# Fitting a nanobody to an arginine-rich surface

How can a binder grip a surface where charged arginines lie beside hydrophobic side chains and exposed backbone? Covering nonpolar atoms is generally favorable, but polar groups that lose their water need new partners. This is the problem posed by the target, a flavin reductase like domain-containing protein from unclassified Acidobacteriota.

Target sequence: MTAARMPTGVDAASFRRAVGQFASGVTVVTTRNAAGHPLGMTVSAFCSVSLQPPLVLVCIDHRADTNAGMRARGLFGVSVLRVDQEEISRRFASPGRRKFHALALAEGAHGMPLVPGALAQLECRVRSFHEEGDHTVWVGEVISLAASPGLPLVHHAGAYRRLEPRDAG

Starting nanobody: QVQLQESGGGLVQAGGSLRLSCAASGSLTDQYIMGWYRQAPGKEREFVAAISRDGNTDYRDSVKGRFTISRDNAKNTVYLQMNSLKPEDTAVYYCAALDWKGRRLHYYWGQGTQVTVSS

All structures and binding outcomes here are computer predictions, not measurements. Numbering runs sequentially along each chain, not by an antibody scheme.

The nanobody's binding loops, CDR1, CDR2 and CDR3, share the site with its framework. CDR3 follows the target strand from Arg125 to Phe129, CDR1 meets the helix carrying Arg71 and Arg73, and CDR2 reaches Ala34 and Arg73. The framework lies against the target loop around Ala109.

## Arg103Pro/Leu105Tyr

What happens when CDR3 takes Arg103Pro/Leu105Tyr?

Result: The pair is expected to hurt badly. Binder Arg103 and Leu105 originally make backbone hydrogen bonds with target Phe129 and Arg127, whereas the variant has no reliable placement. Proline lacks a backbone NH and tyrosine is bulkier than leucine, so either could disrupt the pairing.

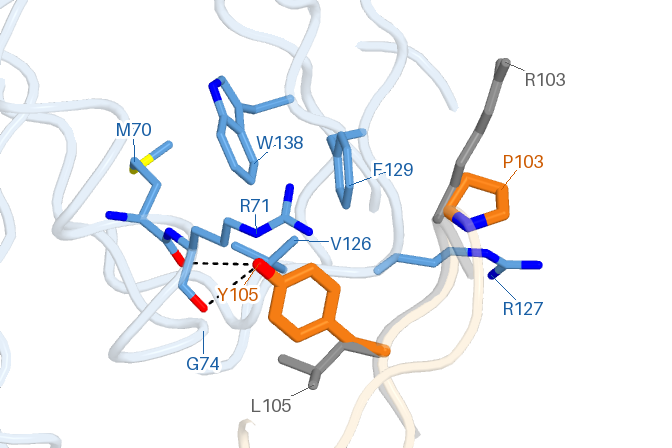
Leu105Tyr and Arg103Pro near target Val126, Arg127 and Phe129, with old side chains gray, new ones orange and target residues blue. These views use one predicted model apiece and draw its polar contacts as dashes; some don't hold up in repeat predictions, and the text doesn't count them.

## Gln31Tyr/Thr57Gln

How does the starting design respond to Gln31Tyr/Thr57Gln?

Result: It is less likely to bind, by the model. Binder Gln31 hydrogen-bonds to target Arg71, while Tyr31 finds no lasting partner and position 57 stays peripheral. Binder Tyr32 gains packing against target Arg71 and Ala72, apparently too little compensation.

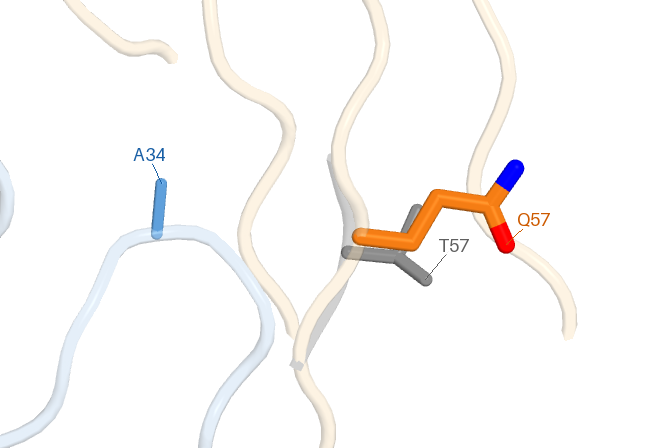
Thr57Gln beside target Ala34.

## Gly102Glu/Arg103Pro

What does Gly102Glu/Arg103Pro do in CDR3?

Result: Predicted binding becomes far less likely. Binder Gly102 originally grazes target Arg71 and Phe129, and Arg103 pairs with Phe129, but the model cannot place this variant confidently. Proline is again a suspect, though it is never tested alone.

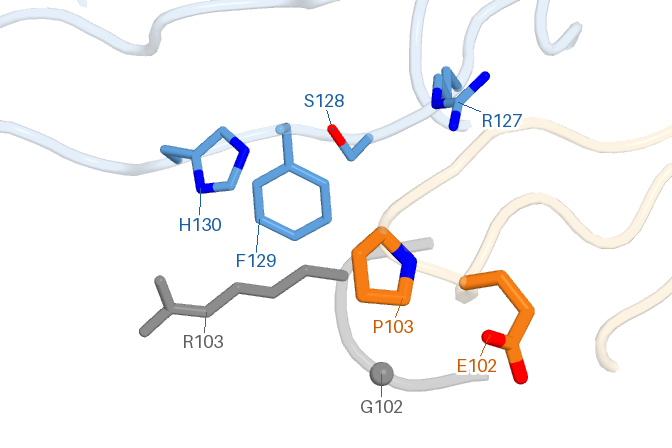
Arg103Pro and Gly102Glu, overlaid on the earlier pose, near target Arg127 through His130.

## Ile33Val/Leu105Asp

How does Ile33Val/Leu105Asp fare?

Result: These swaps are expected to hurt greatly. Binder Ile33 originally rests on target Ala72 and Arg73, and Leu105 on Gly74 and Val126. No dependable complex emerges afterward, perhaps because aspartate puts charge into a nonpolar contact.

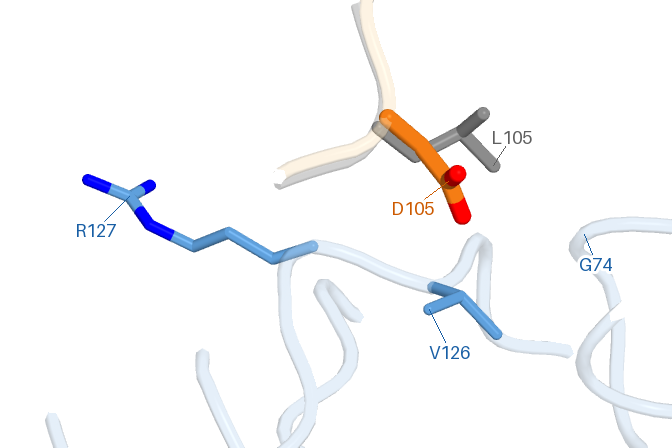
Leu105Asp, overlaid on the earlier pose, with target Gly74, Val126 and Arg127.

## Arg104Asp/Tyr107Pro

What follows from Arg104Asp/Tyr107Pro?

Result: The model finds binding much less likely and leaves the pose uncertain. Removing binder Arg104 should ease repulsion from target Arg127. However, proline cannot reproduce binder Tyr107's hydrogen bonds to the backbone of target Gly74 and Val126, and it may distort the loop.

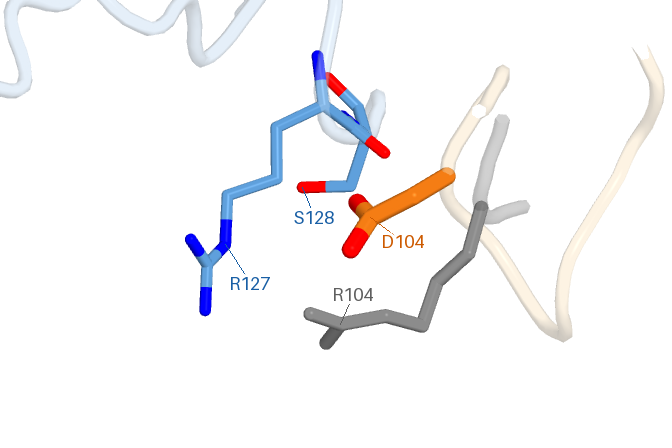
Arg104Asp, superimposed on the earlier pose, beside target Arg127 and Ser128.

## Thr57Ile/Gly102Ile

Does Thr57Ile/Gly102Ile change the outlook?

Result: It is expected to hurt severely. Both original residues only brush the target, so lost contacts do not explain why no convincing pose remains. Glycine at 102 may permit a loop shape that branched isoleucine resists.

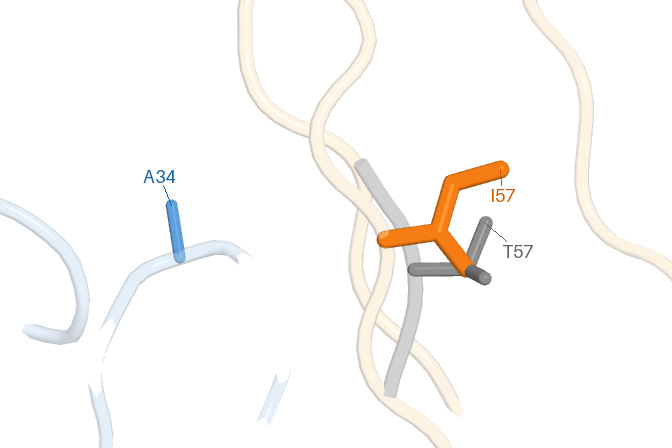
Thr57Ile next to target Ala34.

## Arg104Tyr/Tyr107Glu

What is the effect of Arg104Tyr/Tyr107Glu?

Result: The pair is expected to help greatly, and this becomes the best design so far. Binder Tyr104 packs against target Ser128, replacing a positive charge near Arg127. Binder Glu107 trades tyrosine's hydrogen bonds to the target backbone for a salt bridge with target Arg125.

Better charge matching plausibly outweighs those lost bonds and another between binder Arg60 and target Ala109. Neither swap can be credited alone, and both carry forward.

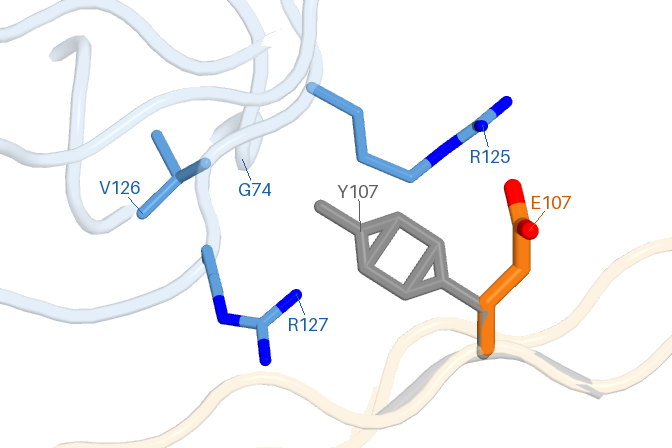
Tyr107Glu with target Gly74, Arg125, Val126 and Arg127.

## Ile33Trp/Arg103Tyr

How does this new design take Ile33Trp/Arg103Tyr?

Result: It is far less likely to bind, by the model, and has no trustworthy pose. Tryptophan may crowd the target helix where binder Ile33 sits. Tyrosine may also forfeit the hydrogen bond that binder Arg103 makes to target His130 in the best design so far.

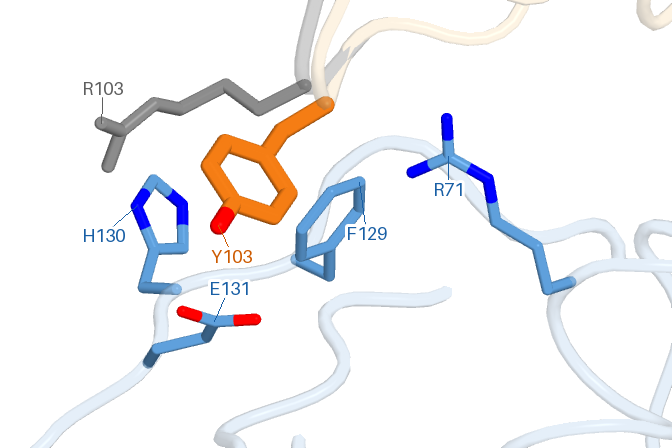
Arg103Tyr, overlaid on the earlier pose, near target Phe129 and His130.

## Ile33Leu/Asn56Asp

Where does Ile33Leu/Asn56Asp lead?

Result: The swaps are expected to help, and both join the best design so far. Binder Leu33 keeps contact with target Arg73 but gives up Ala72, while Asp56 rests on target Ala34 as asparagine did. Added negative charge may suit this arginine-rich site, though the contacts show no clear cause.

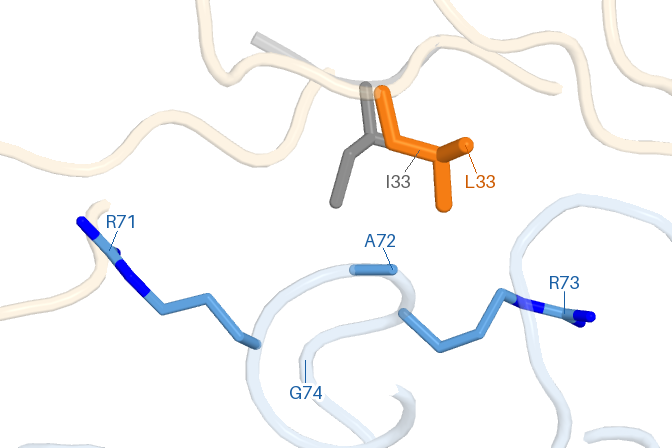
Ile33Leu beside target Ala72 and Arg73.

## Asp58Ser/Leu105Ile

What comes of Asp58Ser/Leu105Ile?

Result: Modelled binding is much less likely. Binder Asp58's salt bridge with target Arg73 becomes a hydrogen bond from neutral serine. Binder Ile105 retains the backbone pairing but shifts its packing from target Gly74 and Val126 to Val126 and Arg127. A new salt bridge from binder Arg60 to target Glu107 apparently cannot compensate.

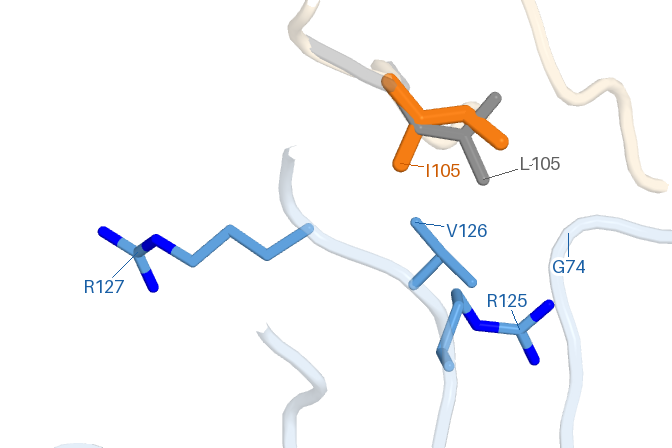
Leu105Ile among target Gly74, Val126 and Arg127.

## Asp56Ser/Thr57Lys

How does CDR2 respond to Asp56Ser/Thr57Lys?

Result: Predicted binding is about unchanged, and the swaps are not kept. Binder Ser56 still meets target Ala34, and Lys57, like threonine, only skims Ala34 through Gly36. This edge seems tolerant.

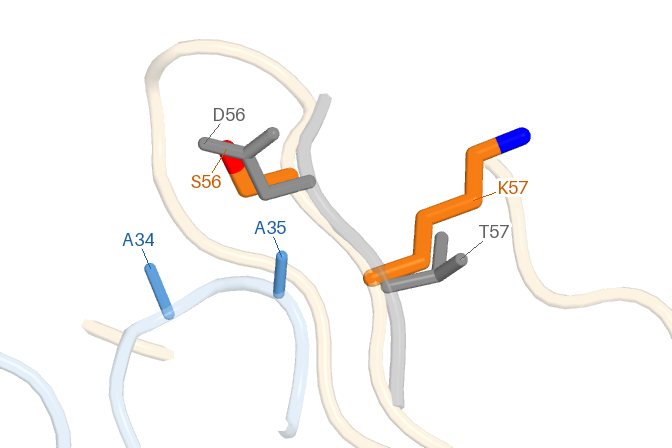
Asp56Ser and Thr57Lys near target Ala34 and Ala35.

## Asp56Val/Asp58Ser

What about Asp56Val/Asp58Ser in the same loop?

Result: This pair is expected to hurt considerably. Binder Val56 extends its packing to target Ala35, and binder Arg60 again bridges to target Glu107. Yet Ser58 offers target Arg73 only a hydrogen bond, so both Ser58 designs point to the missing salt bridge as a likely cost.

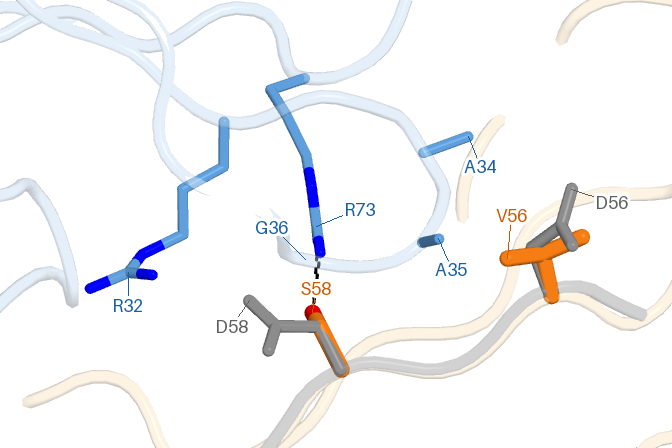
Asp58Ser and Asp56Val with target Ala34, Ala35, Gly36 and Arg73.

## Asp58Ala/Leu105Tyr

How does Asp58Ala/Leu105Tyr compare?

Result: By the model, it is far less likely to bind, with no settled arrangement on the target. Alanine cannot bridge to target Arg73, and tyrosine may fit poorly in leucine's place against target Gly74 and Val126.

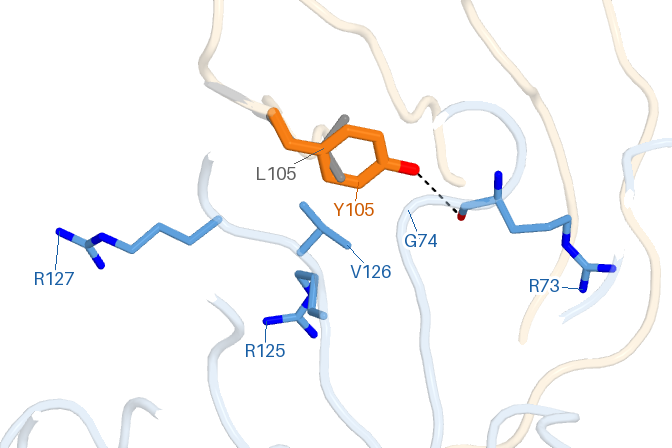
Leu105Tyr near target Gly74, Val126 and Arg127.

## Asp58Ile/Trp100Thr

What does the model make of Asp58Ile/Trp100Thr?

Result: The swaps are expected to hurt sharply, and no credible pose results. Binder Trp100 normally nestles among target Arg71, Val126 and Phe129 and hydrogen-bonds to Arg71's backbone. Threonine is probably too small to substitute, and isoleucine removes the charge at 58 as well.

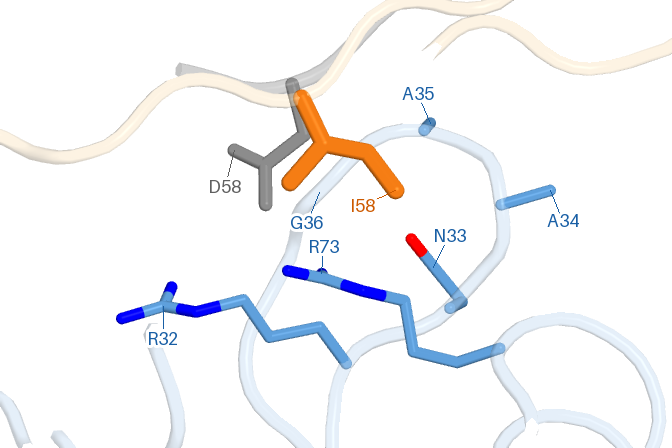
Asp58Ile with target Gly36 and Arg73.

## Tyr32Asn/Leu33Pro

What happens when CDR1 takes Tyr32Asn/Leu33Pro?

Result: Binding is more likely, by the model, making this the best design so far. Binder position 32 has no stable contact before or after, and Pro33 gives up packing on target Arg73 and merely grazes Ala72. Binder Leu98 now packs against Arg73, while binder Tyr37 loses target His110. A subtle repositioning may be responsible, but the contacts leave this open.

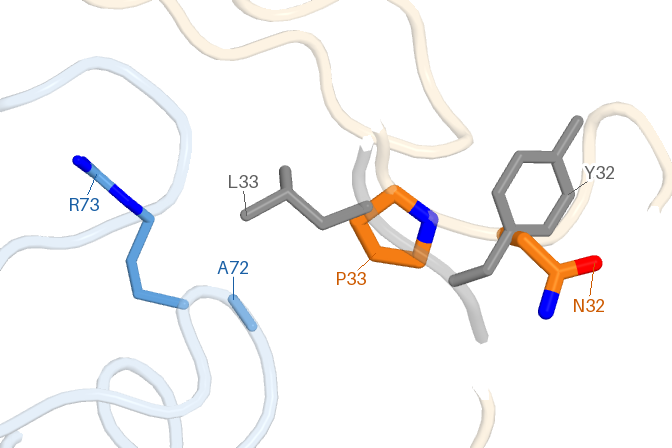
Leu33Pro and Tyr32Asn near target Ala72 and Arg73.

## Thr57Ile/Leu105Ile

With that CDR1 retained, how does Thr57Ile/Leu105Ile do?

Result: It is expected to hurt. Binder position 57 remains marginal, while Ile105 again exchanges packing on target Gly74 for Arg127. The backbone bond survives, suggesting that leucine's shape matters.

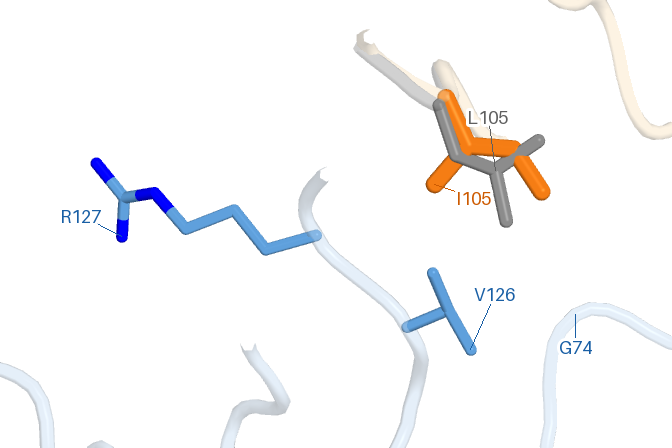
Leu105Ile beside target Gly74, Val126 and Arg127.

## Thr57Phe/Tyr104Gln

What does Thr57Phe/Tyr104Gln bring?

Result: The model rates binding about equally likely, so neither swap is adopted. Binder Phe57 stays peripheral, and Gln104 only brushes target Arg127 and Ser128. Binder Leu98 and Arg103 also lose packing on target Arg73 and His130, respectively. Tyrosine's packing on Ser128 thus appears dispensable.

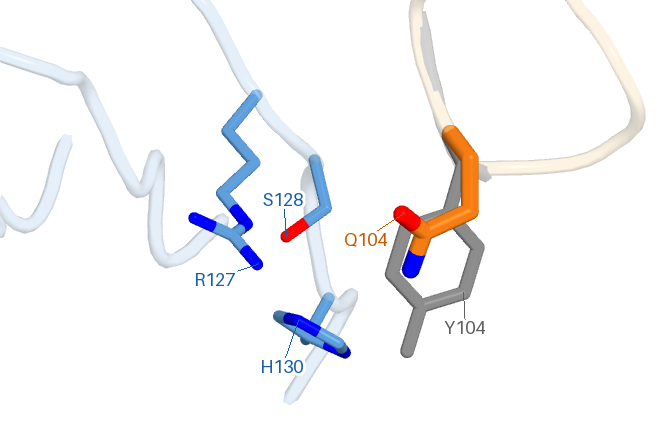
Tyr104Gln with target Arg127, Ser128 and His130.

## Gly102Leu/Tyr104Glu

How does CDR3 handle Gly102Leu/Tyr104Glu?

Result: Binding is predicted to be far less likely, and the pose is unresolved. Beforehand, binder Gly102 lightly touches target Phe129 and Tyr104 rests on Ser128. Glutamate's charge should suit nearby target Arg127, which casts suspicion on losing glycine, although the earlier design with an acid at 104 also fares poorly.

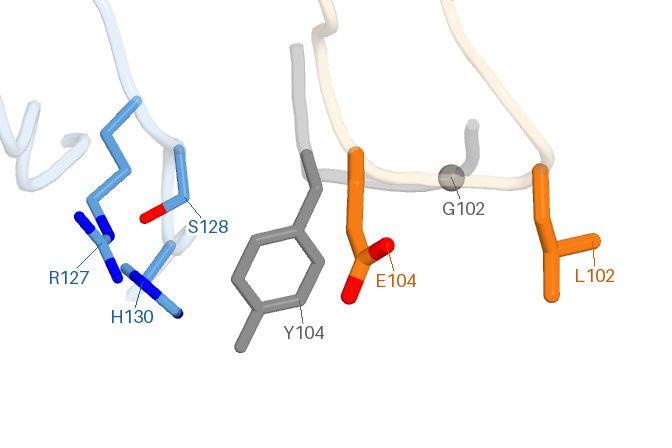
Tyr104Glu and Gly102Leu, overlaid on the earlier pose, near target Arg127, Ser128 and His130.

## What does this target want from a binder?

The best design overall carries Tyr32Asn/Ile33Pro/Asn56Asp/Arg104Tyr/Tyr107Glu. Its interface is confidently modelled, and it is predicted to be far more likely to bind than the start.

Final sequence: QVQLQESGGGLVQAGGSLRLSCAASGSLTDQNPMGWYRQAPGKEREFVAAISRDGDTDYRDSVKGRFTISRDNAKNTVYLQMNSLKPEDTAVYYCAALDWKGRYLHEYWGQGTQVTVSS

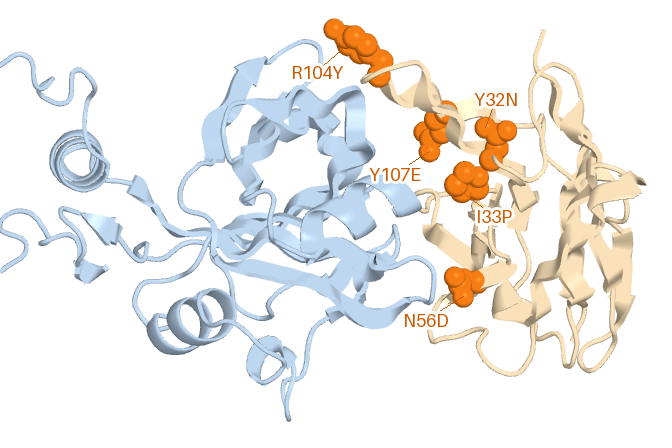
The final complex, with the target pale blue, the binder pale orange and side chains that differ from the start as orange spheres.

The predictions favor acidic side chains facing target arginines: binder Asp58 at Arg73 and binder Glu107 at Arg125. They also favor a large aromatic at binder position 100, leucine at 105 and an uncharged residue such as tyrosine or glutamine at 104. Backbone hydrogen bonds join binder Arg103, Leu105 and framework Phe47 to target Phe129, Arg127 and Ala109, respectively. Binder Gln31 seems worth keeping, proline is accommodated at 33, and positions 56 and 57 allow some variety.

Because the swaps come in pairs, these preferences remain inferences. In the binder, the predictions argue against neutralizing Asp58, replacing Gly102 or Leu105, shrinking Trp100, placing tryptophan at 33, or putting proline at 103 or 107, where CDR3 runs along the target strand.